Stepwise mutation of a minibinder against ribosomal protein bS16

The target was bacterial small ribosomal subunit protein bS16: MLKLRLTRLGRKKQPVYRIVAMEALGKRDGKAVAYLGTFNPLFAENQVKVNEEEVLKFLSNGAQPTQTVKSLLVKTGTWAKFEESKRK

The starting design was a helical minibinder of 91 residues: PPLEELSPAERFERLRGERMREGKRRYPDIVDRTVRILMRQAGSDDYAKAEFNALEALALLMGEEVETDGMPVEDAYRAVREAMENLIRQN

Computed backbone of the complex, before any changes:
Amino acid sequence: MLKLRLTRLGRKKQPVYRIVAMEALGKRDGKAVAYLGTFNPLFAENQVKVNEEEVLKFLSNGAQPTQTVKSLLVKTGTWAKFEESKRK
Amino acid sequence: PPLEELSPAERFERLRGERMREGKRRYPDIVDRTVRILMRQAGSDDYAKAEFNALEALALLMGEEVETDGMPVEDAYRAVREAMENLIRQN
């Protein structure tokens, strides 16, 4: 099962967190399968950026976001699009 | 009511609020520094709006550390504090 989560290892020269797809049963620091976006807590605008098409693809295939990532996807409007896509 | 009785969405909201309050209590200097960065970027003098955004960001990072790593709360706060200090230093 894949999870959509934040990685805390955004490097100091790149002061952001990354949104990634990762195996849930792997090690805590397991390899990311895909990089899906960024979250920068120090931006006043455009704090969250996502590759919406890829995110929707992973969600439709059953990937489970953490509650934090879900909250970010709600802010971008991506979660609403996912919910719409499930109606058919 | 205890967390077990809440829906997942209700639990998330309650924990987020608790984490916002606790972050402000624990790290007022980091919150203020973050607020000043956010205000400068926005060209705004609305401290309260920037403070809410700073506290929410801290709370969301706390939730992620607890959920993904199963980290004890004290360790999660320390990790988030360190991450925020590093981000602030680079701005």
């Amino acid at each position: 099962m894949l999870k959509l989560r934040l990685t805390r290892l955004g490097r100091k020269k790149q002061p952001v967190y990354r949104i990634v797809a990762m195996e849930a049963l792997g090690k805590r620091d397991g390899k990311a399968v895909a990089y899906l976006g960024t979250f920068n807590p120090l931006f006043a605008e455009n704090q969250v950026k996502v590759n919406e098409e890829e995110v929707l693809k992973f969600l439709s295939n059953g990937a489970q976001p953490t509650q934090t990532v879900k909250s970010l996807l709600v802010k971008t409007g991506t979660w609403a699009k996912f919910e719409e896509s499930k109606r058919k | 009511p205890p967390l077990e009785e809440l829906s997942p969405a209700e639990r998330f909201e309650r924990l987020r609020g608790e984490r916002m309050r606790e972050g402000k209590r624990r790290y007022p200097d980091i919150v203020d520094r973050t607020v000043r960065i956010l205000m400068r970027q926005a060209g705004s003098d609305d401290y309260a709006k920037a403070e809410f955004n700073a506290l929410e960001a801290l709370a969301l990072l706390m939730g992620e550390e607890v959920e993904t790593d199963g980290m004890p709360v004290e360790d999660a706060y320390r990790a988030v504090r360190e991450a925020m200090e590093n981000l602030i230093r680079q701005n």

The site on the target combined strand residues (Arg5, Leu6, Arg8, Tyr17 and Phe39), loops containing Pro15, Pro41, Leu42 and Thr66, and a helix bearing Gln67, Thr68, Lys70, Ser71 and Lys75. The binder's third helix lay across this surface, flanked by contacts from its other three helices. All structures and binding effects described here came from computation, and none was measured. Each step mutated the parent sequence, meaning the best design up to that point.

Following Glu67Leu, the target was predicted to be bound less well than by the parent sequence. In the binder's third helix, Glu67 had rested against the target's Thr66 and hydrogen-bonded to the backbone of its Gln67. Leucine made no lasting contact, and the loss of the polar interaction probably explained the decline.

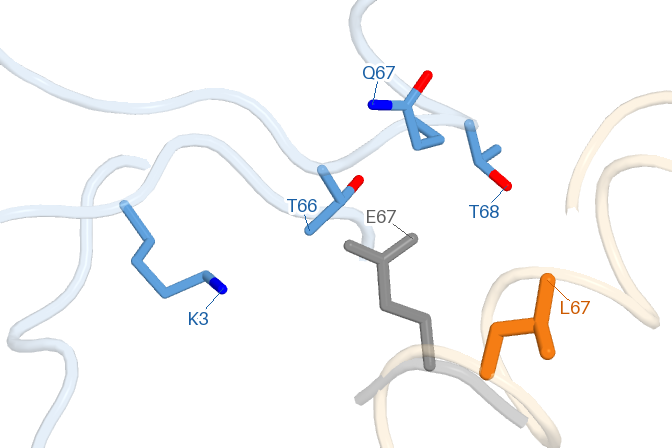
Glu67Leu near the target's Thr66, Gln67 and Thr68, with the old side chain in gray, the new one in orange and target residues in blue. Each close-up shows one of several predicted models, with close polar atoms joined by dashes; the description keeps to bonds found in a majority of the models.

The Ile37Val/Ile88Pro variant's predicted affinity sank far below that of the parent sequence. Both isoleucines, in the second and fourth helices, had leaned on the target's Leu42, and the variant could not be placed reliably. Valine shortens the side chain and proline tends to break helices, so either could have disturbed this hydrophobic contact.

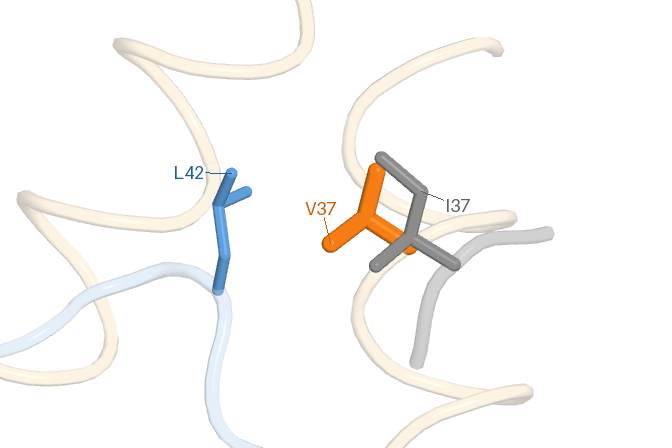
Ile37Val beside the target's Leu42, with the variant laid onto the earlier design's pose.

Owing to Glu64Arg, the modelled complex weakened greatly. Glu64, in the third helix, had nestled among the target's Arg5, Leu6, Thr66 and Thr68, hydrogen-bonding to the Leu6 backbone and to Thr66, while its own backbone bonded to Thr68. No dependable binding mode remained. Arginine probably could not replace the carboxylate as a hydrogen-bond acceptor, and it brought positive charge to a basic surface.

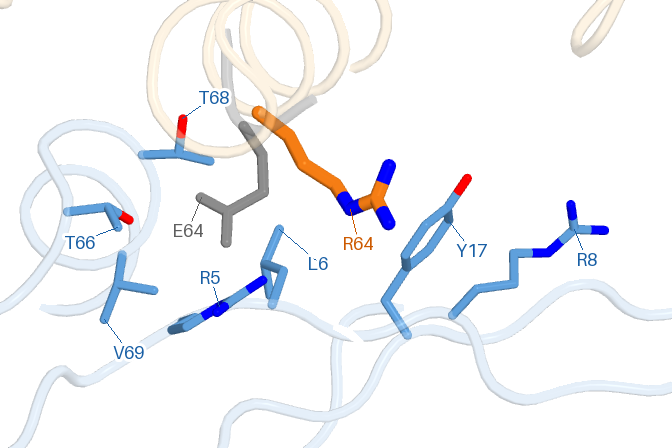
Glu64Arg among the target's Arg5, Leu6, Arg8, Thr66 and Thr68.

Predicted affinity after Glu56Ala/Ala83Thr stood far below that of the parent sequence. Glu56 in the third helix had formed a salt bridge with the target's Lys75, whereas Ala83 in the fourth had only grazed the target's Tyr17. The variant's placement was uncertain. Removal of the ion pair was a plausible cause, but a branched threonine in the helix may also have contributed.

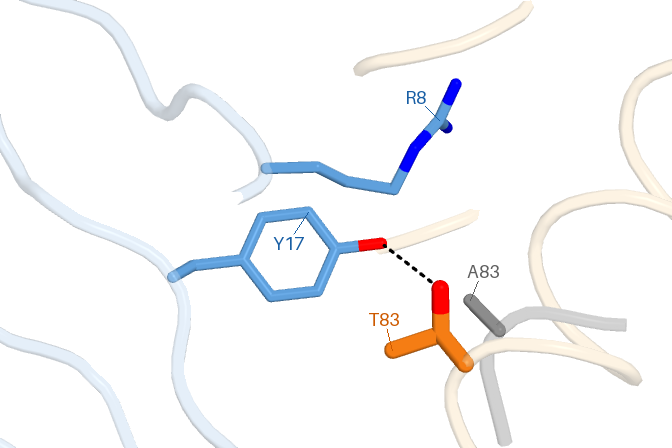
Ala83Thr near the target's Arg8 and Tyr17.

The binder bearing Ala9Glu/Ala57Asn outperformed the parent sequence in the prediction. Ala9, in the first helix, had made no stable contact, but glutamate there formed a salt bridge with the target's Lys70. In the third helix, Asn57 kept alanine's contact with the target's Pro41, reached Phe39, and hydrogen-bonded to the Pro41 backbone and to Gln47. Either mutation may have supplied the gain, and both were carried forward.

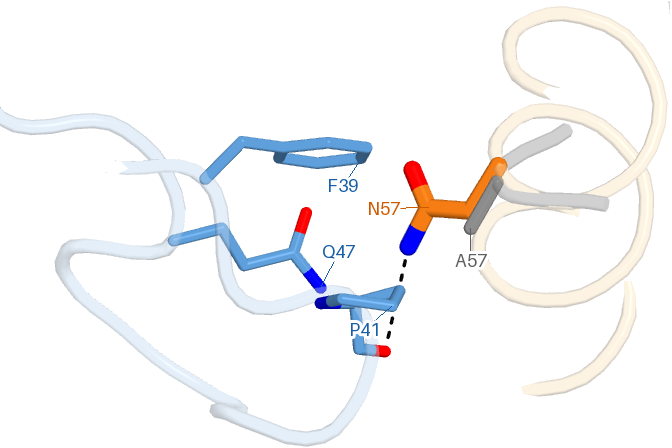
Ala57Asn with the target's Phe39, Pro41 and Gln47.

Glu64Leu impaired predicted binding to the target. Leucine lay against the target's Leu6, Tyr17 and Thr68 but made none of glutamate's hydrogen bonds. The binder shifted, and its Thr34, Ile37 and Leu38 lost touch with the target's Leu42. Hydrophobic packing apparently could not replace the polar anchoring at this position.

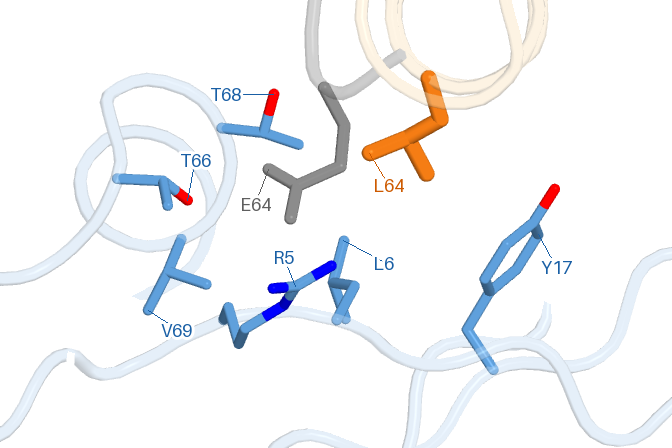
Glu64Leu with the target's Leu6, Tyr17, Thr66 and Thr68.

Following Leu87Phe, the target was expected to be bound better than by the parent sequence. Leu87, in the fourth helix, had touched the target's Pro15, Pro41 and Leu42, whereas phenylalanine touched only Leu42. The binder's Leu58 also came against that residue, and its Leu60 met the target's Ser71, while some second-helix contacts lapsed. The ring may have improved the fit around Leu42, although the contacts alone did not explain the gain. Phe87 was retained.

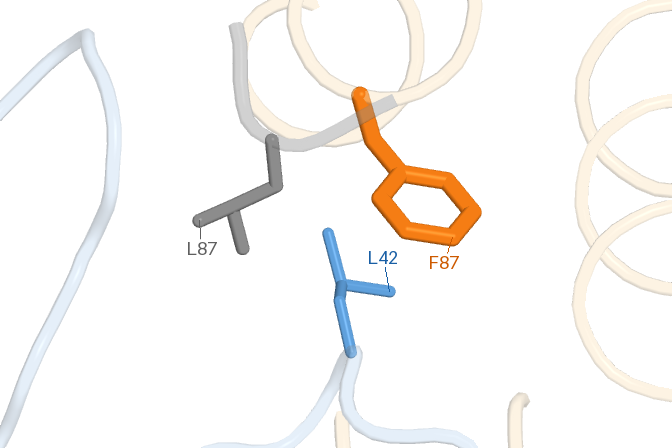
Leu87Phe beside the target's Leu42, with the old binder laid onto the new pose.

The Leu60Phe/Leu61Ala variant's predicted affinity stayed about level with that of the parent sequence. In the third helix, Phe60 preserved the backbone hydrogen bond to the target's Thr68 and the contact with Ser71, and extended to Phe39 and Leu72. Ala61 still touched the target's Tyr17. The larger residue may have compensated for the smaller, but the pair was not adopted.

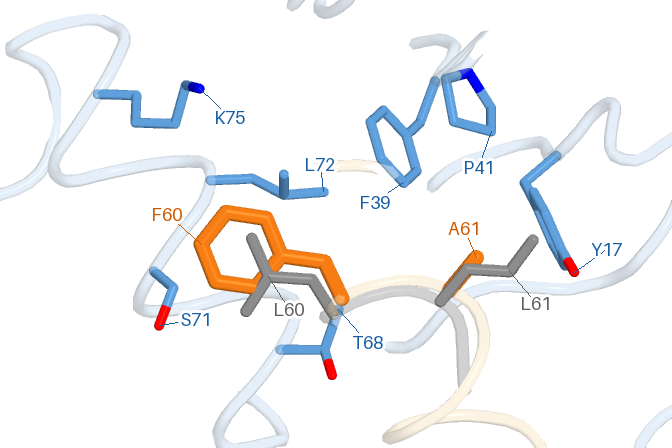
Leu60Phe/Leu61Ala with the target's Tyr17, Phe39, Thr68, Ser71 and Leu72.

With Phe12Thr/Asn86Asp, the modelled complex weakened. Phe12 in the first helix had covered the target's Gln67 and Thr68, and threonine offered just a hydrogen bond to Gln67. Position 86, in the fourth helix, only brushed the target's loop around Lys13 before and after. Loss of the aromatic surface seemed the likelier cause, though it was not tested alone.

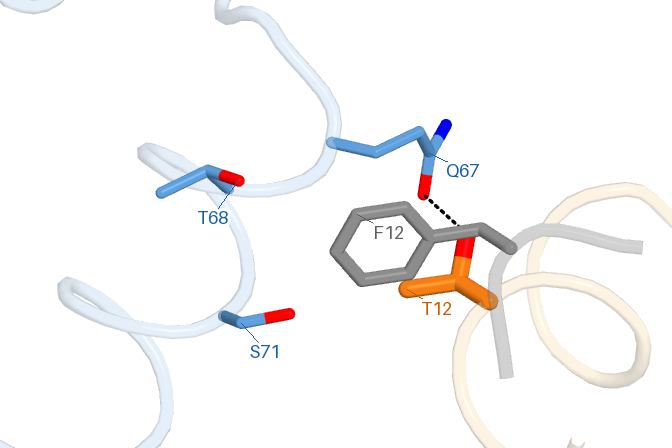
Phe12Thr with the target's Gln67, Thr68 and Ser71.

Computed affinity after Phe12His/Leu61Asp stood far below that of the parent sequence. The pair replaced the ring lying on the target's Gln67 and Thr68 and the leucine lying on its Tyr17, and no credible arrangement of the complex emerged. Burying aspartate beside an aromatic surface would be costly, although the more polar histidine may have shared the responsibility.

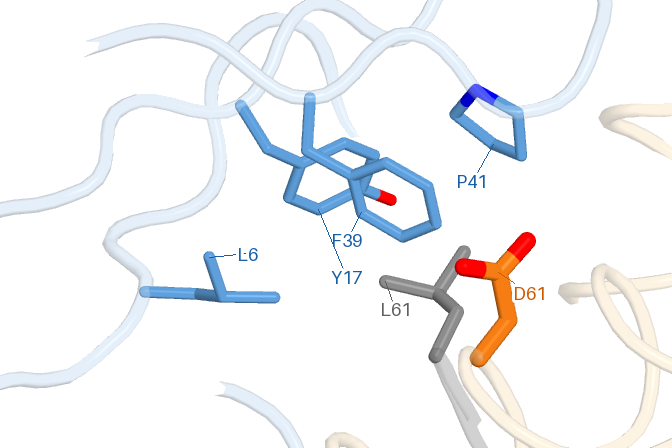
Leu61Asp near the target's Tyr17, Phe39 and Pro41, with the variant laid onto the earlier design's pose.

The binder bearing Glu64Phe/Ala79Ser was predicted to underperform the parent sequence by a wide margin. Phe64 contacted the target's Leu6 and Tyr17 without glutamate's hydrogen bonds, and the binder moved, breaking the salt bridge from its Asp69 to the target's Arg5. Position 79 in the fourth helix stayed out of regular contact, so suspicion fell mainly on position 64.

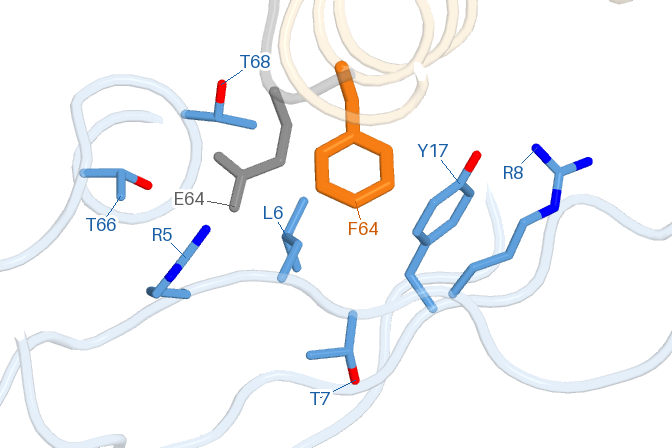
Glu64Phe with the target's Arg5, Leu6, Tyr17, Thr66 and Thr68.

Leu61Tyr/Phe87Val severely impaired predicted binding. Tyr61 added the target's Pro15 to the existing contact with Tyr17, and Val87 still reached the target's Leu42. However, the hydrogen bonds from the binder's Glu64 to Thr66 and from its Leu60 backbone to the target's Thr68 were lost, although Glu64 gained one to Thr68. Tyrosine may have crowded the site, or valine may have covered Leu42 too thinly.

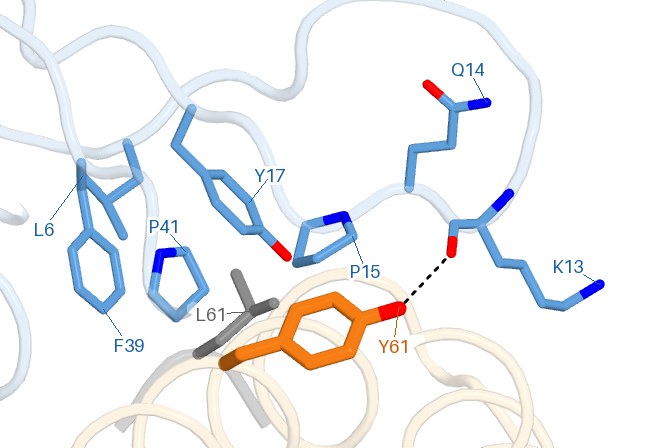
Leu61Tyr with the target's Pro15, Tyr17, Phe39 and Pro41.

Following Ala42Pro, the target was predicted to be bound less well than by the parent sequence. Ala42 in the second helix had rested on the target's Glu45, which proline only skimmed. Nearby binder residues gained contacts, but Leu58 left the target's Leu42 and Leu60 left its Ser71. Proline may have distorted the helix and altered how the binder sat.

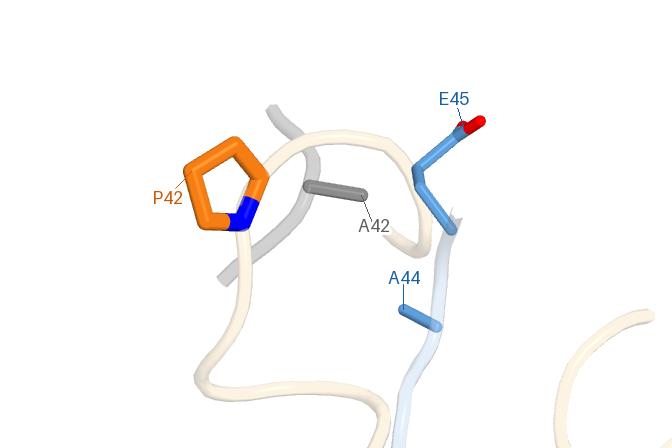
Ala42Pro near the target's Ala44 and Glu45.

The Leu38Phe/Leu60Gln variant's expected affinity fell far below that of the parent sequence. Leu38 in the second helix had lain against the target's Leu42 and Ala44, and Leu60 against its Ser71. The variant could not be positioned with confidence, leaving open whether the bulk at position 38 or the polarity at position 60 mattered more.

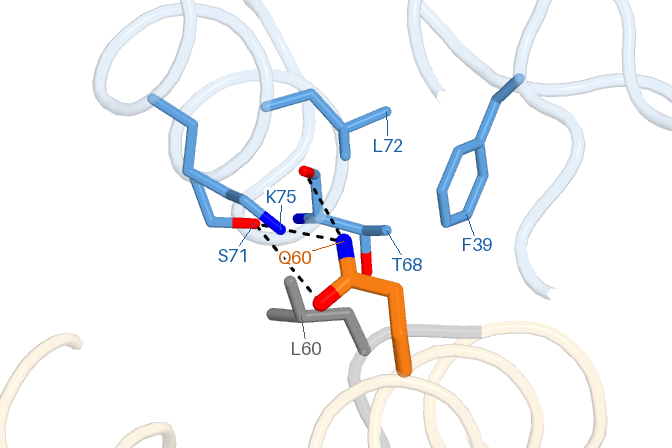
Leu60Gln among the target's Phe39, Thr68, Ser71, Leu72 and Lys75.

With Gln90Leu, the modelled complex remained about as strong as before. Near the end of the fourth helix, neither side chain engaged the target consistently, which probably explained the indifference. The parent sequence kept Gln90.

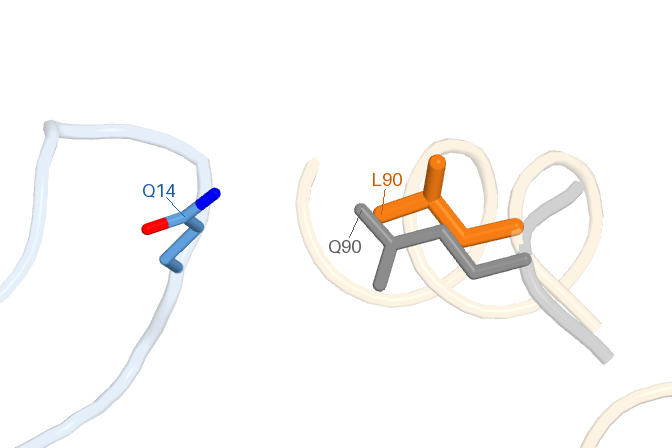
Gln90Leu near the target's Gln14.

Predicted affinity after Ala79Gln/Ala83Met stood above that of the parent sequence. Ala83 had touched only the target's Pro15, whereas the long, flexible methionine spanned Lys13, Pro15 and Tyr17. The binder's Glu82 also settled against Lys13. Gln79 merely grazed the target's Arg8 and Tyr17, so methionine seemed the likelier contributor, but the two were tested and carried forward together.

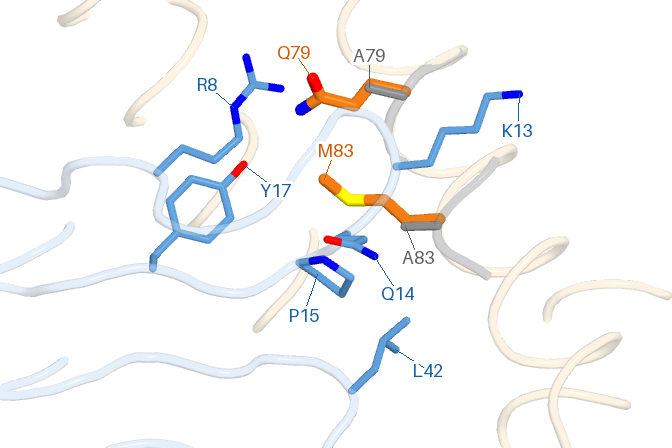
Ala79Gln/Ala83Met with the target's Arg8, Lys13, Pro15 and Tyr17.

The binder bearing Leu60Met/Glu64Tyr greatly underperformed the parent sequence in the prediction. Met60 lay along the target's Ser71, Leu72 and Lys75 but lost the backbone hydrogen bond to Thr68. Tyr64 contacted the target's Leu6, Tyr17 and Thr68 without glutamate's hydrogen bonds, and the binder's Asp69 again parted from the target's Arg5. This resembled earlier results at position 64, although a role for methionine could not be excluded.

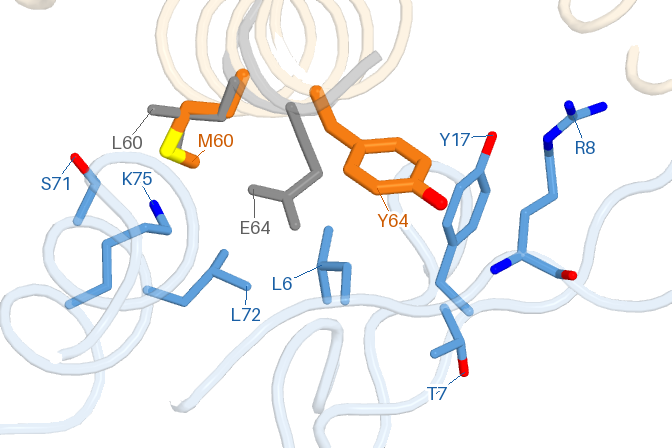
Leu60Met/Glu64Tyr with the target's Leu6, Tyr17, Ser71, Leu72 and Lys75.

Asn57Glu sharply reduced predicted binding. Asn57, whose hydrogen bonds were no longer evident in this parent, had rested on the target's Phe39 and Pro41. Glutamate kept both contacts, touched Gln47 and formed a salt bridge with Lys75. Elsewhere, the binder's Glu65 lost its hydrogen bond to the target's Tyr17, and its Glu82 and Met83 left Lys13. A longer, charged residue may have fitted poorly against the nonpolar patch despite the new ion pair.

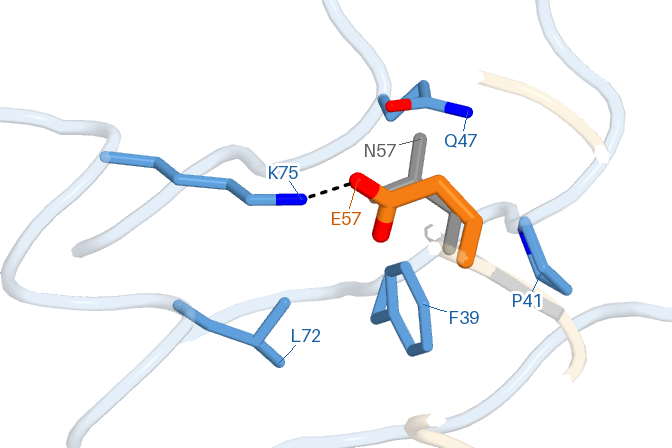
Asn57Glu with the target's Phe39, Pro41, Gln47 and Lys75.

Following Ile88Leu, the target was predicted to be bound about as well as by the parent sequence. Ile88 no longer contacted the target steadily, and neither did leucine. This conservative exchange apparently mattered little and was not kept.

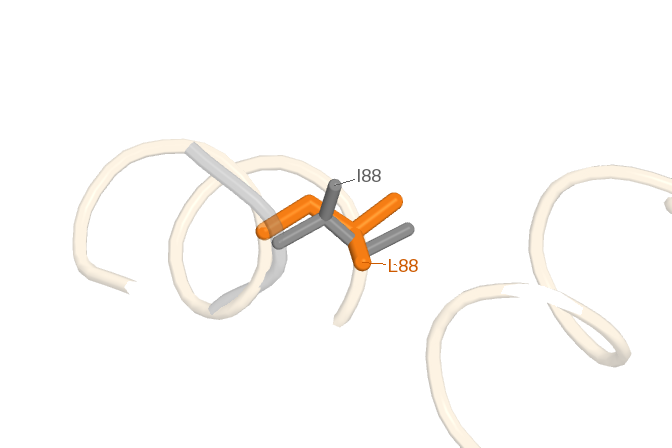
Ile88Leu, with no target residue close enough to be drawn.

The best design overall carried Ala9Glu/Ala57Asn/Ala79Gln/Ala83Met/Leu87Phe. It was predicted to bind far better than the starting design, with a confidently modelled interface.

Its sequence was: PPLEELSPEERFERLRGERMREGKRRYPDIVDRTVRILMRQAGSDDYAKAEFNALENLALLMGEEVETDGMPVEDAYRQVREMMENFIRQN

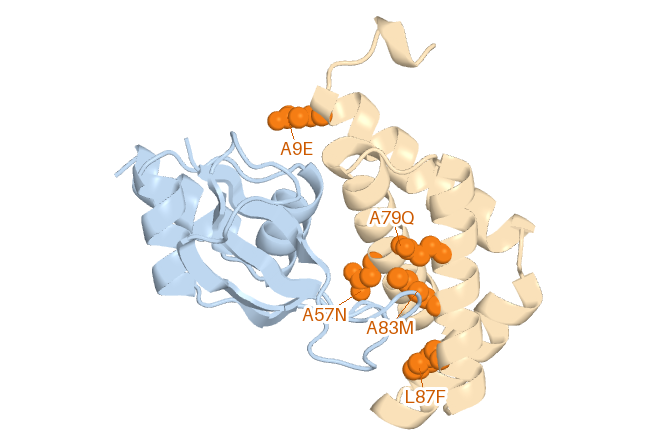
The whole final complex, with the target in pale blue, the binder in pale orange and side chains that differ from the start as orange spheres.

The predictions favored a binder anchored by glutamate at position 64, hydrogen-bonded to the target's Leu6 backbone and Thr66. Every variant that replaced it with a basic, aliphatic or aromatic residue fared worse. The favored design also paired its Glu9, Glu56 and Asp69 with the target's Lys70, Lys75 and Arg5, and its Glu65 with the target's Tyr17, although none of these was tested alone. Glutamate was preferred to leucine at position 67, but at position 57 the smaller, neutral asparagine was strongly preferred to glutamate.

Elsewhere, the predictions favored nonpolar cover: the binder's Phe87, Leu38 and Leu58 around the target's Leu42, its Met83 and Leu61 over the target's Pro15 and Tyr17 patch, and its Phe12 and Leu60 along the target's helix from Gln67 to Ser71. They argued against proline in the helices and, on the weaker evidence of paired mutations, against polar residues at binder positions 12, 60 and 61. The mild exchanges at positions 88 and 90, which lay clear of the final interface, made little predicted difference.